# Reading an antibody interface on a 2'-5' RNA ligase

This site on the 2'-5' RNA ligase from Actinomycetes poses a problem of mixed chemistry. Aspartates and arginines share the surface with nonpolar prolines, leucine and valine. A binder has to cover the nonpolar groups while offering partners to the charges it takes out of water.

Target sequence: MAHSVELLLDADTDRTIRDRWDALTDVGIRSQAAHRGPSNRPHVTVAVAAAISAAVDAELTAVAATMLPLPCRIGAPVVFGHEPFVLARLVVPSAELLELQARIHRICLPHMTTGPFPHACPGSWTPHVTLARRLHAAQLERALPLAGDDLDATFVRLRRWDGDTKTEYALS

Starting antibody Fv: VH: QVQLVQSGAEVKKPGASVKVSCKAFGYNFLMYNIHWVRQAPGQGLEWVGWIRPLAGITNYAQKFQGRVTMTRDTSISTAYMELSRLRSDDTAVYYCARNLLDGPELDIWGQGTMVTVSS VL: DIQMTQSPSSVSASVGDRVTIACRASESIKDYLNWYQQRPGKAPQLLIYAASNLESGVPSRFSGSGSGTDFTLTINSLQPEDFATYYCQQDYRYPYTFGGGTKLEIK

A model of the two together, with the target as the first chain:
């Protein structure tokens, strides 16, 4: 199970994305709504590794206090991989968002047991909010109209996720 | 200590405009939306819209679209609502209220501003 | 728009009574339901948010329940200061909409 550091969205955007998850489920497409638990909410992963030590929490809390809230834009639908695909919304990679991600990465890097996943490294990071995973081509065709419009949003909180214990730690 | 303080009562003629202010004290103005809600005499509550001071983004109820403008001045932690082309059924107390960006509930309200529209 | 229907429109009750106020949404609003108290001549004050969470400083005699379309505010053992008008309000979709109010009067 992976550990991650994640940005959380303002309540209006959170509700809108959850409604899009529900719309996908309503047409028979398994969305992120299928994940159980109170920690399941729309997010943007900014750092991910096999493990991230709790030693990062003090410094990450200070970063969140300095750089949040941060305006952002939930932009175009994006598709990752090959069949089965991942459908997500791009988060427009503003200069401020890229700086925030790079700072978080620098703090986390010495505390990652086997190092960062390559797609989470600065310069290789595509910021996104996931809508659905494991889509076949016909499902993707039905899913795209339900991905919704672009959103003017705000990052409001930072958390660390421990995938081994299924525990979230608030960093803001 | 945390409070929203609104400008004083206004009396206007039909066709005029009114601008009500809402000054925030004791909290981080950029972490909250400011909503406007009105209450006609003896009536219930009606949502007008909100402004997000951080980016100046607004959201208006369809009923008021084209007549309402919400602005803010972040240097003095103040939000404004301007309602134009006033008519007698705009007579109401206008409240400002806030919600934290992370939760939608309106936790603190201003004292209200009476706007009377009469010929 | 989501219509919020509140009942009863008024209630006469005595200090010490238990009062229940109902609120119904025209479509599911999940738990996005708030309750406000408004004393005469005053601004509304938040009592309950997300259907069942007590706002800080609100006495434990107030409670909220429900989800989806049907919601209830309960006041146990009424006190003199509880005689006011109560509003439910949904914050699930814009425009935010309020119930018509329930005026709680001393008998």
């Amino acid at each position: 199970m992976a550990h991650s550091v994640e940005l959380l969205l303002d309540a209006d955007t959170d509700r809108t994305i959850r409604d899009r998850w529900d719309a996908l489920t309503d047409v028979g497409i398994r969305s992120q709504a299928a994940h159980r638990g109170p920690s399941n909410r729309p997010h943007v992963t900014v750092a991910v590794a096999a493990a991230i030590s709790a030693a990062v929490d003090a410094e990450l809390t200070a970063v969140a206090a300095t750089m949040l809230p941060l305006p952002c834009r939930i932009g175009a639908p994006v598709v990752f991989g090959h069949e089965p695909f991942v459908l997500a919304r791009l988060v427009v990679p503003s200069a401020e968002l890229l700086e925030l991600q790079a700072r978080i990465h620098r703090i986390c890097l010495p505390h990652m047991t086997t190092g960062p996943f390559p797609h989470a490294c600065p310069g290789s990071w595509t910021p996104h909010v996931t809508l659905a995973r494991r889509l076949h081509a016909a499902q993707l065709e039905r899913a795209l109209p339900l991905a919704g419009d672009d959103l003017d949003a705000t990052f409001v909180r930072l958390r660390r996720w421990d995938g081994d214990t299924k525990t979230e730690y608030a960093l803001s | 200590q945390v409070q929203l303080v609104q400008s004083g009562a206004e009396v206007k003629k039909p066709g005029a405009s009114v601008k009500v202010s809402c000054k925030a004290f004791g909290y981080n103005f950029l972490m909250y939306n400011i909503h406007w809600v009105r209450q006609a005499p003896g009536q219930g509550l009606e949502w007008v819209g909100w402004i997000r001071p951080l980016a100046g983004i607004t959201n208006y109820a369809q009923k008021f679209q084209g007549r309402v403008t919400m602005t803010r001045d972040t240097s003095i932690s103040t939000a404004y609502m301007e309602l134009s082309r006033l008519r007698s059924d705009d007579t109401a107390v206008y409240y400002c209220a806030r919600n934290l960006l992370d939760g939608p509930e309106l936790d603190i309200w201003g004292q209200g501003t009476m706007v009377t529209v009469s010929s | 728009d989501i219509q919020m229907t509140q009942s009863p429109s008024s209630v006469s009750a005595s200090v010490g009574d238990r009062v229940t106020i109902a609120c119904r949404a025209s479509e599911s609003i999940k738990d996005y339901l708030n309750w406000y108290q408004q004393r005469p001549g005053k601004a509304p004050q938040l009592l309950i948010y997300a259907a069942s969470n007590l706002e800080s400083g609100v006495p434990s005699r107030f409670s909220g329940s429900g989800s989806g379309t049907d919601f209830t505010l309960t006041i146990n053992s009424l006190q003199p200061e509880d005689f006011a008008t109560y509003y439910c309000q949904q914050d699930y979709r814009y425009p935010y909409t309020f119930g018509g109010g329930t005026k709680l009067e001393i008998k």

All structures and binding outcomes here are computed predictions, and none comes from an experiment. Residues are numbered sequentially along each chain, not by an antibody numbering scheme. Binder residues are marked heavy or light, and all others belong to the target. Each variant is compared with the parent sequence, meaning the best design up to that point.

## The charged helix and the proline patch

Q: Light Tyr92 lies against target Arg15, makes a backbone hydrogen bond to it, and also hydrogen-bonds to Asp19. True or false: light Y92D would boost predicted affinity for the target.

A: False; predicted affinity goes down, and the parent sequence stays. The variant cannot be placed reliably on the target, so its contacts are unknown. A likely reason is that aspartate gives up the ring against Arg15 and brings a negative charge near Asp19.

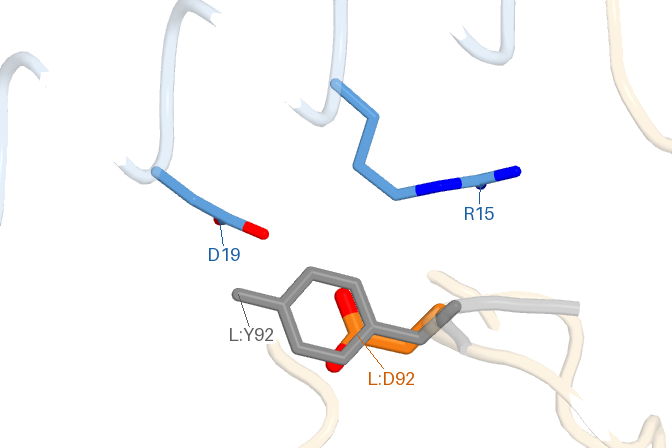
Light Y92D is shown with target Arg15 and Asp19, with the old side chain in gray, the new one in orange and target residues in blue. Dashes in these pictures mark polar contacts in a single prediction; a bond that most other predictions lack is treated as absent in the text.

Q: Heavy Arg52 forms salt bridges with target Asp10 and Asp12 and a hydrogen bond to Thr154, while heavy Gly103 only grazes Ala11. Explain what heavy R52K with heavy G103D does to predicted binding.

A: The pair impairs predicted binding and is dropped. No dependable bound arrangement emerges. Lysine keeps the charge but may not reach several partners as arginine's broad guanidinium group does, and the added aspartate may be unwelcome near an acidic stretch. Either substitution could be responsible.

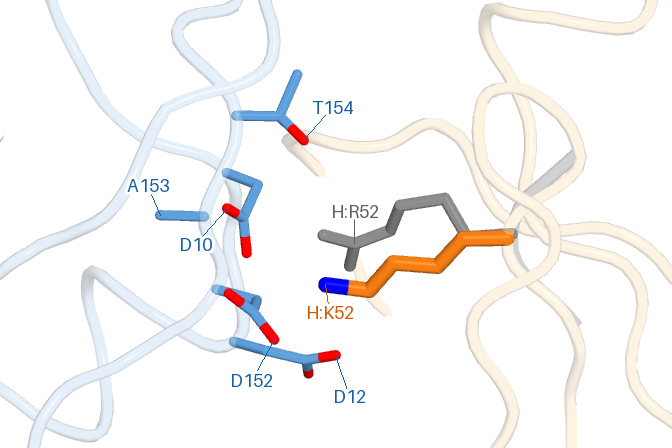
Heavy R52K is shown with target Asp10, Asp12, Asp152, Ala153 and Thr154, with the variant laid onto the earlier design's pose.

Q: Heavy Leu54, in CDR-H2, rests on target Pro69 and Pro71. Is predicted binding preserved in the heavy L54V variant?

A: Predicted binding is preserved and greatly improved, and this variant becomes the parent sequence. Heavy Val54 covers the same prolines, and heavy Arg52 now also packs against Asp10. The shorter, branched side chain may let the loop sit more snugly, although so modest a change in contacts does not fully explain so large a gain.

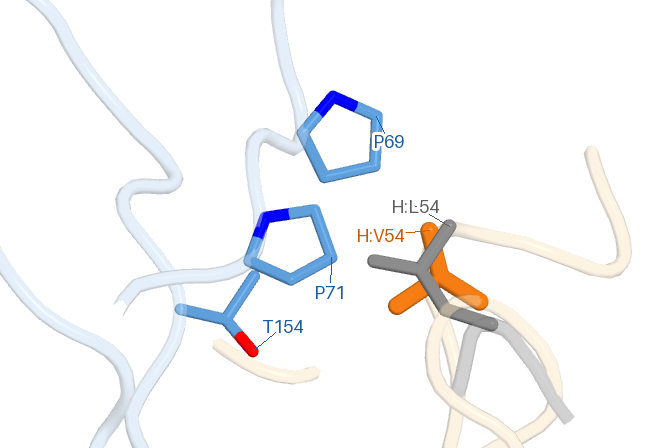
Heavy L54V is shown with target Pro69, Pro71 and Thr154.

Q: Heavy Gly103 is at the fringe of target Ala11, and light Tyr92 packs against and hydrogen-bonds to both Arg15 and Asp19. True or false: heavy G103Y with light Y92R would boost predicted affinity.

A: True, predicted affinity goes up sharply, and both substitutions enter the parent sequence. Light Arg92 keeps the packing and backbone hydrogen bond with Arg15, despite their like charges, and forms a salt bridge with Asp19. Light Arg93 also regains a bridge to Asp19 that it has in the starting design. Heavy Tyr103 hardly meets Ala11. Charge pairing at Asp19 is a plausible cause, but neither substitution is tested alone.

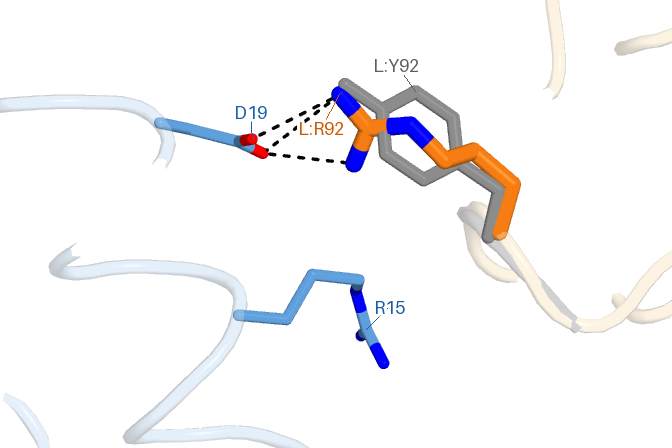
Light Y92R is shown with target Arg15 and Asp19.

## Around target Ala11 and Asp12

Q: Heavy Leu101 shares a backbone-to-backbone hydrogen bond with target Ala11 and sits on Val156. Heavy Asp102 lies against Arg157 in a salt bridge. Explain what heavy L101F with heavy D102R does to predicted binding.

A: The pair severely impairs predicted binding, so the parent sequence is unchanged. The modelled complex is too uncertain to supply contacts. Reversing the charge probably turns attraction to Arg157 into repulsion, and the phenyl ring may also crowd the space that leucine fills.

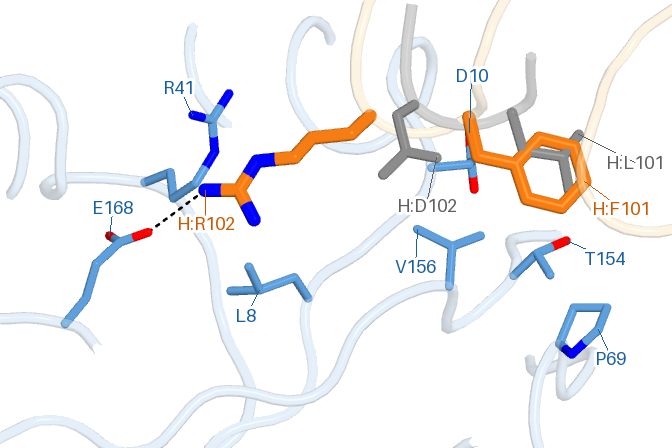
Heavy L101F and D102R are shown with nearby target residues, including Asp10, Arg41, Pro69, Thr154 and Val156.

Q: Heavy Leu100 brushes target Arg157, light Arg92 engages Arg15 and Asp19, and light Tyr94 packs against Asp12 and hydrogen-bonds to it. Is predicted binding preserved in the variant with heavy L100I, light R92K and light Y94R?

A: No, predicted binding is greatly reduced, and none of these is kept. Heavy Ile100 remains peripheral. Light Lys92 bridges to Asp19 but loses the Arg15 contacts. Light Arg94 packs against Asp12 and forms a salt bridge with it, while heavy Arg52 loses its own bridge to that residue and heavy Val54 leaves Pro69. New packing by heavy Ile57 and heavy Pro104 does not compensate. One reading is that the new salt bridge displaces an existing one, though the individual effects cannot be separated.

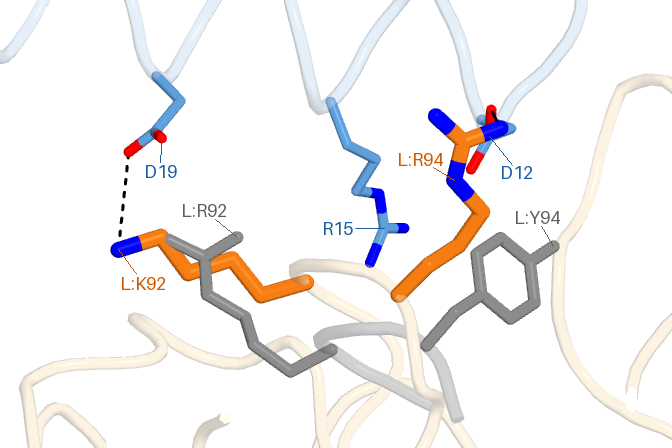
Light R92K and Y94R are shown with target Asp12, Arg15 and Asp19.

Q: Heavy Arg52 lies against target Asp10, pairs with the charges of Asp10 and Asp12, and hydrogen-bonds to Thr154. True or false: heavy R52L would boost predicted affinity.

A: False; predicted affinity falls steeply, and the arginine stays. Heavy Leu52 retains only a faint contact with Thr154. Heavy Leu30 gains packing on Pro69 and heavy Ile57 on Asp152, but that is not enough. This single substitution suggests that the neighboring carboxylates need a charged hydrogen-bond donor, which a hydrocarbon side chain cannot supply.

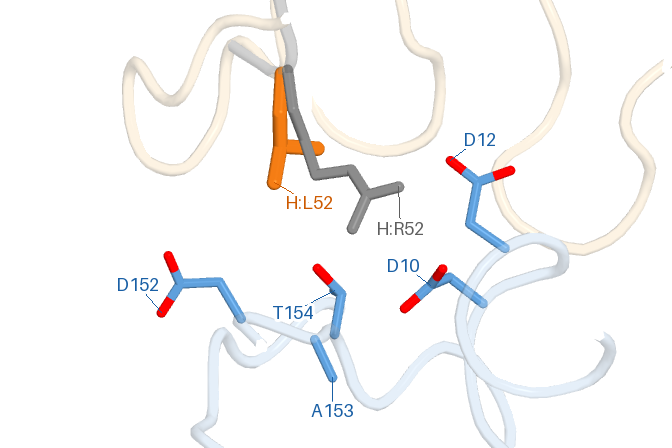
Heavy R52L is shown with target Asp10, Asp12, Asp152, Ala153 and Thr154.

Q: Light Arg92 contacts target Arg15 and bridges to Asp19, while light Tyr94 lies on Asp12 and hydrogen-bonds to it. Explain what light R92Y with light Y94H does to predicted binding.

A: The pair impairs predicted binding and is set aside. Light Tyr92 keeps the Arg15 contacts but offers Asp19 a hydrogen bond in place of a salt bridge. Light His94 scarcely reaches Asp12, which picks up a hydrogen bond from light Tyr96, and light Arg93 comes close to the like charge of Arg15. Poorer pairing with either aspartate could explain the decline.

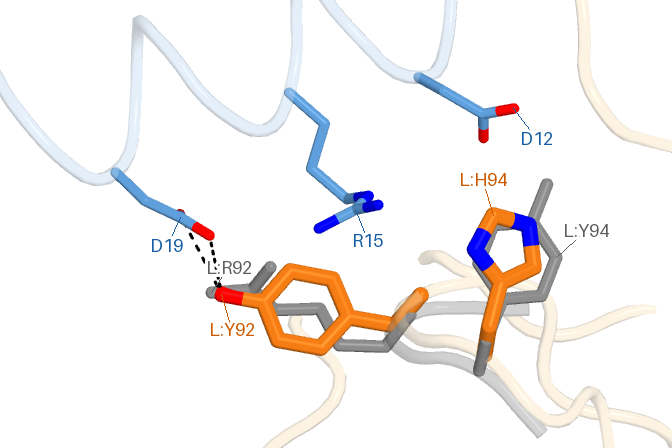
Light R92Y and Y94H are shown with target Asp12, Arg15 and Asp19.

## The strand at target Asp152

Q: Heavy Ile57 makes only glancing contact with target Asp152, and light Arg93 forms a salt bridge with Asp19. Is predicted binding preserved in the variant with heavy I57K and light R93K?

A: No, predicted binding is reduced, and the parent sequence stands. Heavy Lys57 packs against Asp152 without forming a salt bridge, and light Lys93 has no consistent target partner. The lost bridge to Asp19 may outweigh the added packing, or lysine may simply suit heavy position 57 less well.

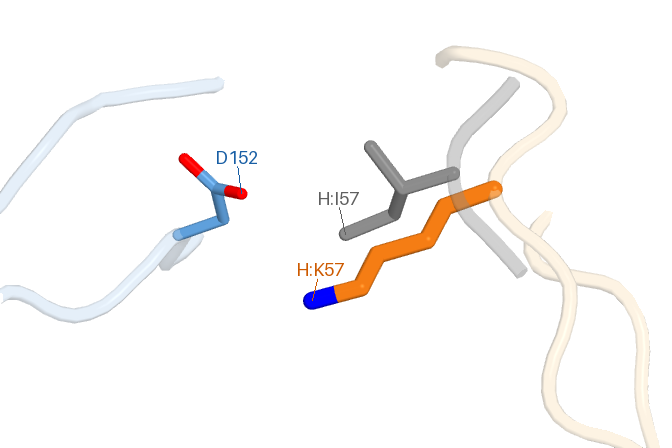
Heavy I57K is shown with target Asp152.

Q: Heavy Ile57 skims target Asp152, and light Asp91 is only just in contact with Arg15. True or false: heavy I57K with light D91S would boost predicted affinity.

A: False; predicted affinity goes down, and neither substitution is kept. Here heavy Lys57 does bridge to Asp152, and heavy-chain packing on Pro69 and Val156 increases. Light Ser91 stays marginal, but light Arg93 loses its bridge to Asp19. Both variants carrying heavy Lys57 lose that bridge, which may be their shared cost. A new ion pair has to be weighed against what changes elsewhere.

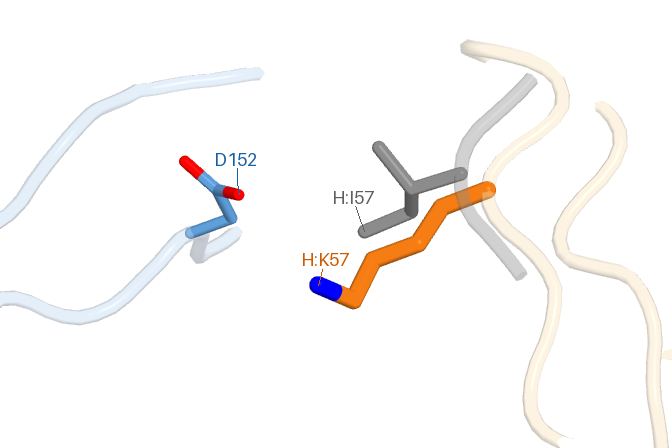
Heavy I57K in this variant is shown beside target Asp152.

## The surface at target Val156 and Arg157

Q: Heavy Leu101 holds the backbone of target Ala11 and covers Val156, while heavy Asp102 pairs with Arg157. Explain what heavy L101Y with heavy D102A does to predicted binding.

A: The pair greatly impairs predicted binding and is discarded. The variant has no trustworthy placement on the target. Alanine cannot form the salt bridge, and tyrosine may be too bulky to let the two backbones meet.

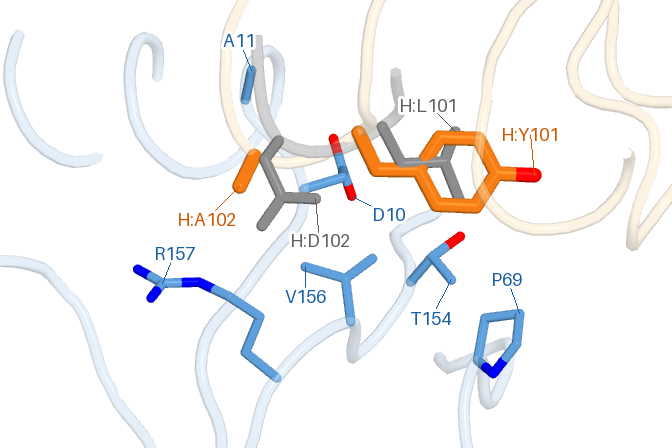
Heavy L101Y and D102A are shown with target Asp10, Ala11, Pro69, Thr154, Val156 and Arg157.

Q: Heavy Asp102 packs against target Arg157 and balances its charge. Is predicted binding preserved in the heavy D102S variant?

A: No, predicted binding is reduced, so the aspartate stays. Heavy Ser102 has only slight contact with Ala11, Val156 and Arg157, although heavy Leu101 gains packing on Thr154. Being small and polar appears insufficient here, probably because Arg157 favors a negative partner.

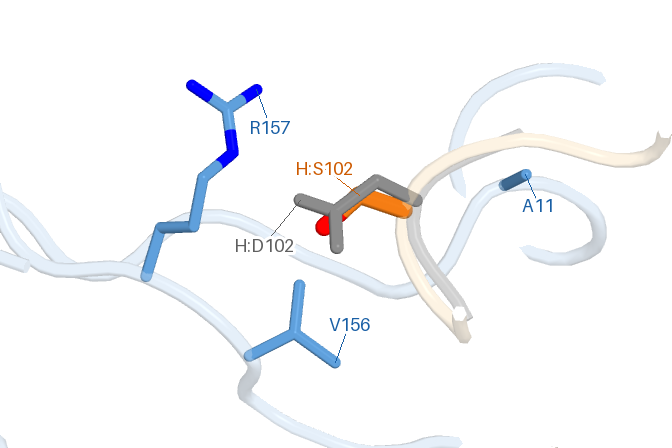
Heavy D102S is shown with target Ala11, Val156 and Arg157.

Q: Heavy Leu30 grazes target Pro69, heavy Ile57 grazes Asp152, and heavy Leu101 engages Ala11 and Val156. True or false: combining heavy L30I, I57V and L101Y would boost predicted affinity.

A: False; predicted affinity drops sharply, and the parent sequence is retained. The complex is too uncertain to interpret. Every variant with an aromatic ring at heavy position 101 fares much worse than its parent, which suggests limited room there, although each also carries other substitutions.

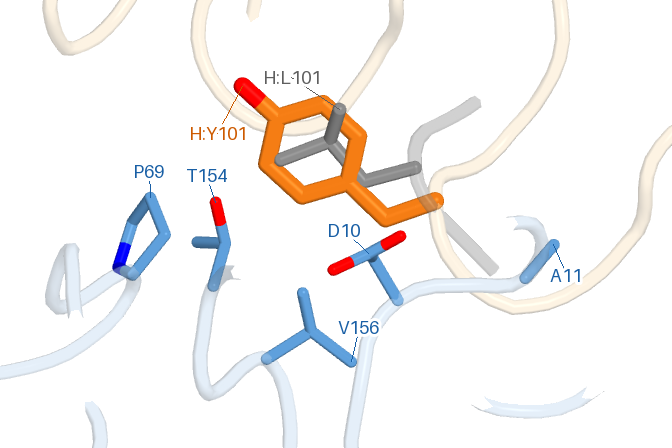
Heavy L101Y is shown with target Asp10, Ala11, Pro69, Thr154 and Val156.

## The loop around target Pro69

Q: Heavy Met31 rests on target Pro69, while heavy Tyr103 and heavy Pro104 hardly reach Ala11. Explain what combining heavy M31F, Y103K and P104V does to predicted binding.

A: The combination enhances predicted binding, and all three substitutions enter the parent sequence. Heavy Phe31 covers Leu68 as well as Pro69, and heavy Leu30 settles onto Pro69. Heavy Lys103 and heavy Val104 remain at the margin of Ala11. Broader nonpolar contact is a reasonable explanation, but changes in CDR-H3 charge or flexibility may contribute.

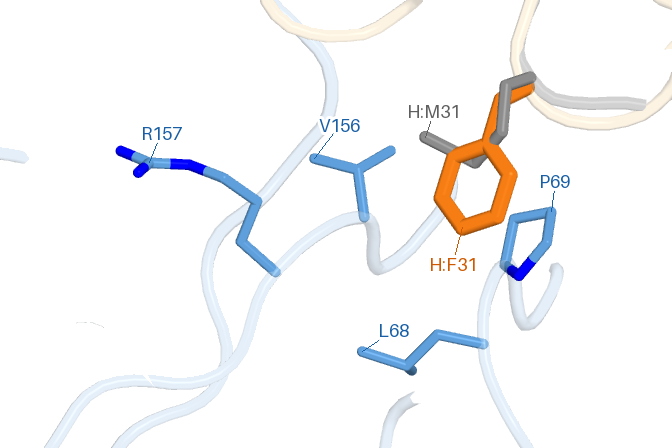
Heavy M31F is shown with target Leu68, Pro69, Val156 and Arg157.

Q: Heavy Leu30 now lies against target Pro69, and light Lys30 forms a salt bridge with Asp22. Is predicted binding preserved in the variant with heavy L30Q and light K30Y?

A: Yes, predicted binding is essentially preserved, and with no clear gain the parent sequence stays. Heavy Gln30 still covers Pro69, while light Tyr30 finds no lasting contact. The Asp22 bridge may add little, as is common for ion pairs exposed to water, or the two substitutions may offset each other.

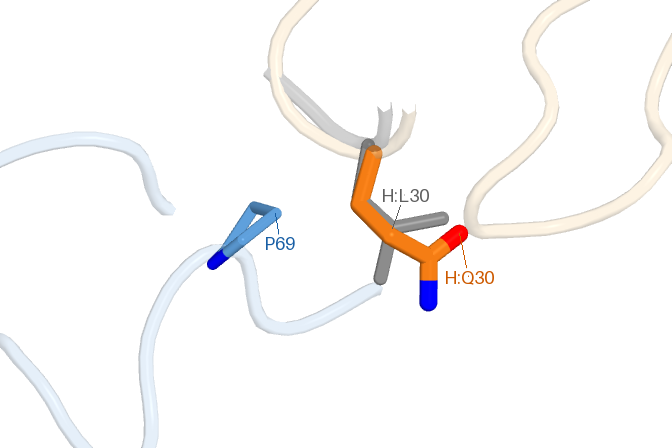
Heavy L30Q is shown with target Pro69.

## The whole interface

The best design carries heavy M31F, L54V, G103K and P104V and light Y92R relative to the start. Its predicted binding is far better than that of the starting design, and its interface is modelled with confidence.

Best design: VH: QVQLVQSGAEVKKPGASVKVSCKAFGYNFLFYNIHWVRQAPGQGLEWVGWIRPVAGITNYAQKFQGRVTMTRDTSISTAYMELSRLRSDDTAVYYCARNLLDKVELDIWGQGTMVTVSS VL: DIQMTQSPSSVSASVGDRVTIACRASESIKDYLNWYQQRPGKAPQLLIYAASNLESGVPSRFSGSGSGTDFTLTINSLQPEDFATYYCQQDRRYPYTFGGGTKLEIK

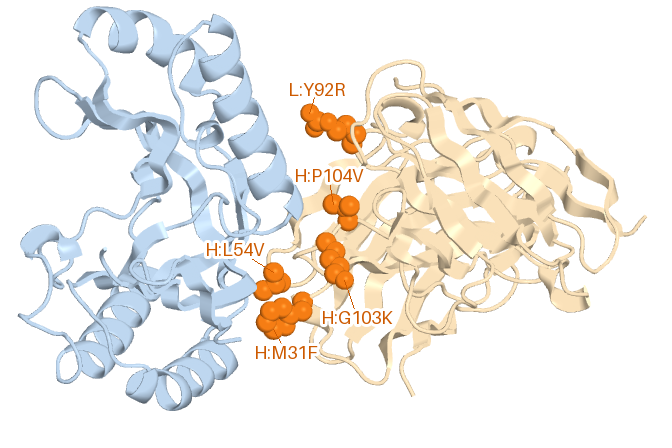
The whole final complex is shown with the target in pale blue, the binder in pale orange and the side chains that differ from the start as orange spheres.

The predictions favor charges matched to each local patch. Arginine at heavy 52 serves target Asp10, Asp12 and Thr154, and aspartate at heavy 102 pairs with Arg157 and, in the best design, Arg41. Single substitutions support both choices. Arginine at light 92, facing Arg15 and Asp19, and tyrosine at light 94, facing Asp12, are also favored, though that evidence comes from combined substitutions.

On the nonpolar surfaces, the preferred size depends on the position. The predictions clearly favor compact valine over leucine at heavy 54, against Pro69 and Pro71. More tentatively, they favor phenylalanine at heavy 31, across Leu68 and Pro69, and leucine at heavy 101, which covers Val156 while its backbone bonds to Ala11. Position 30 of each chain appears more tolerant.

The predictions argue against removing the charge at heavy 52, removing or reversing it at heavy 102, placing an acid at light 92, and probably placing an aromatic ring at heavy 101. They also give no support to gaining a new salt bridge at the expense of an established one.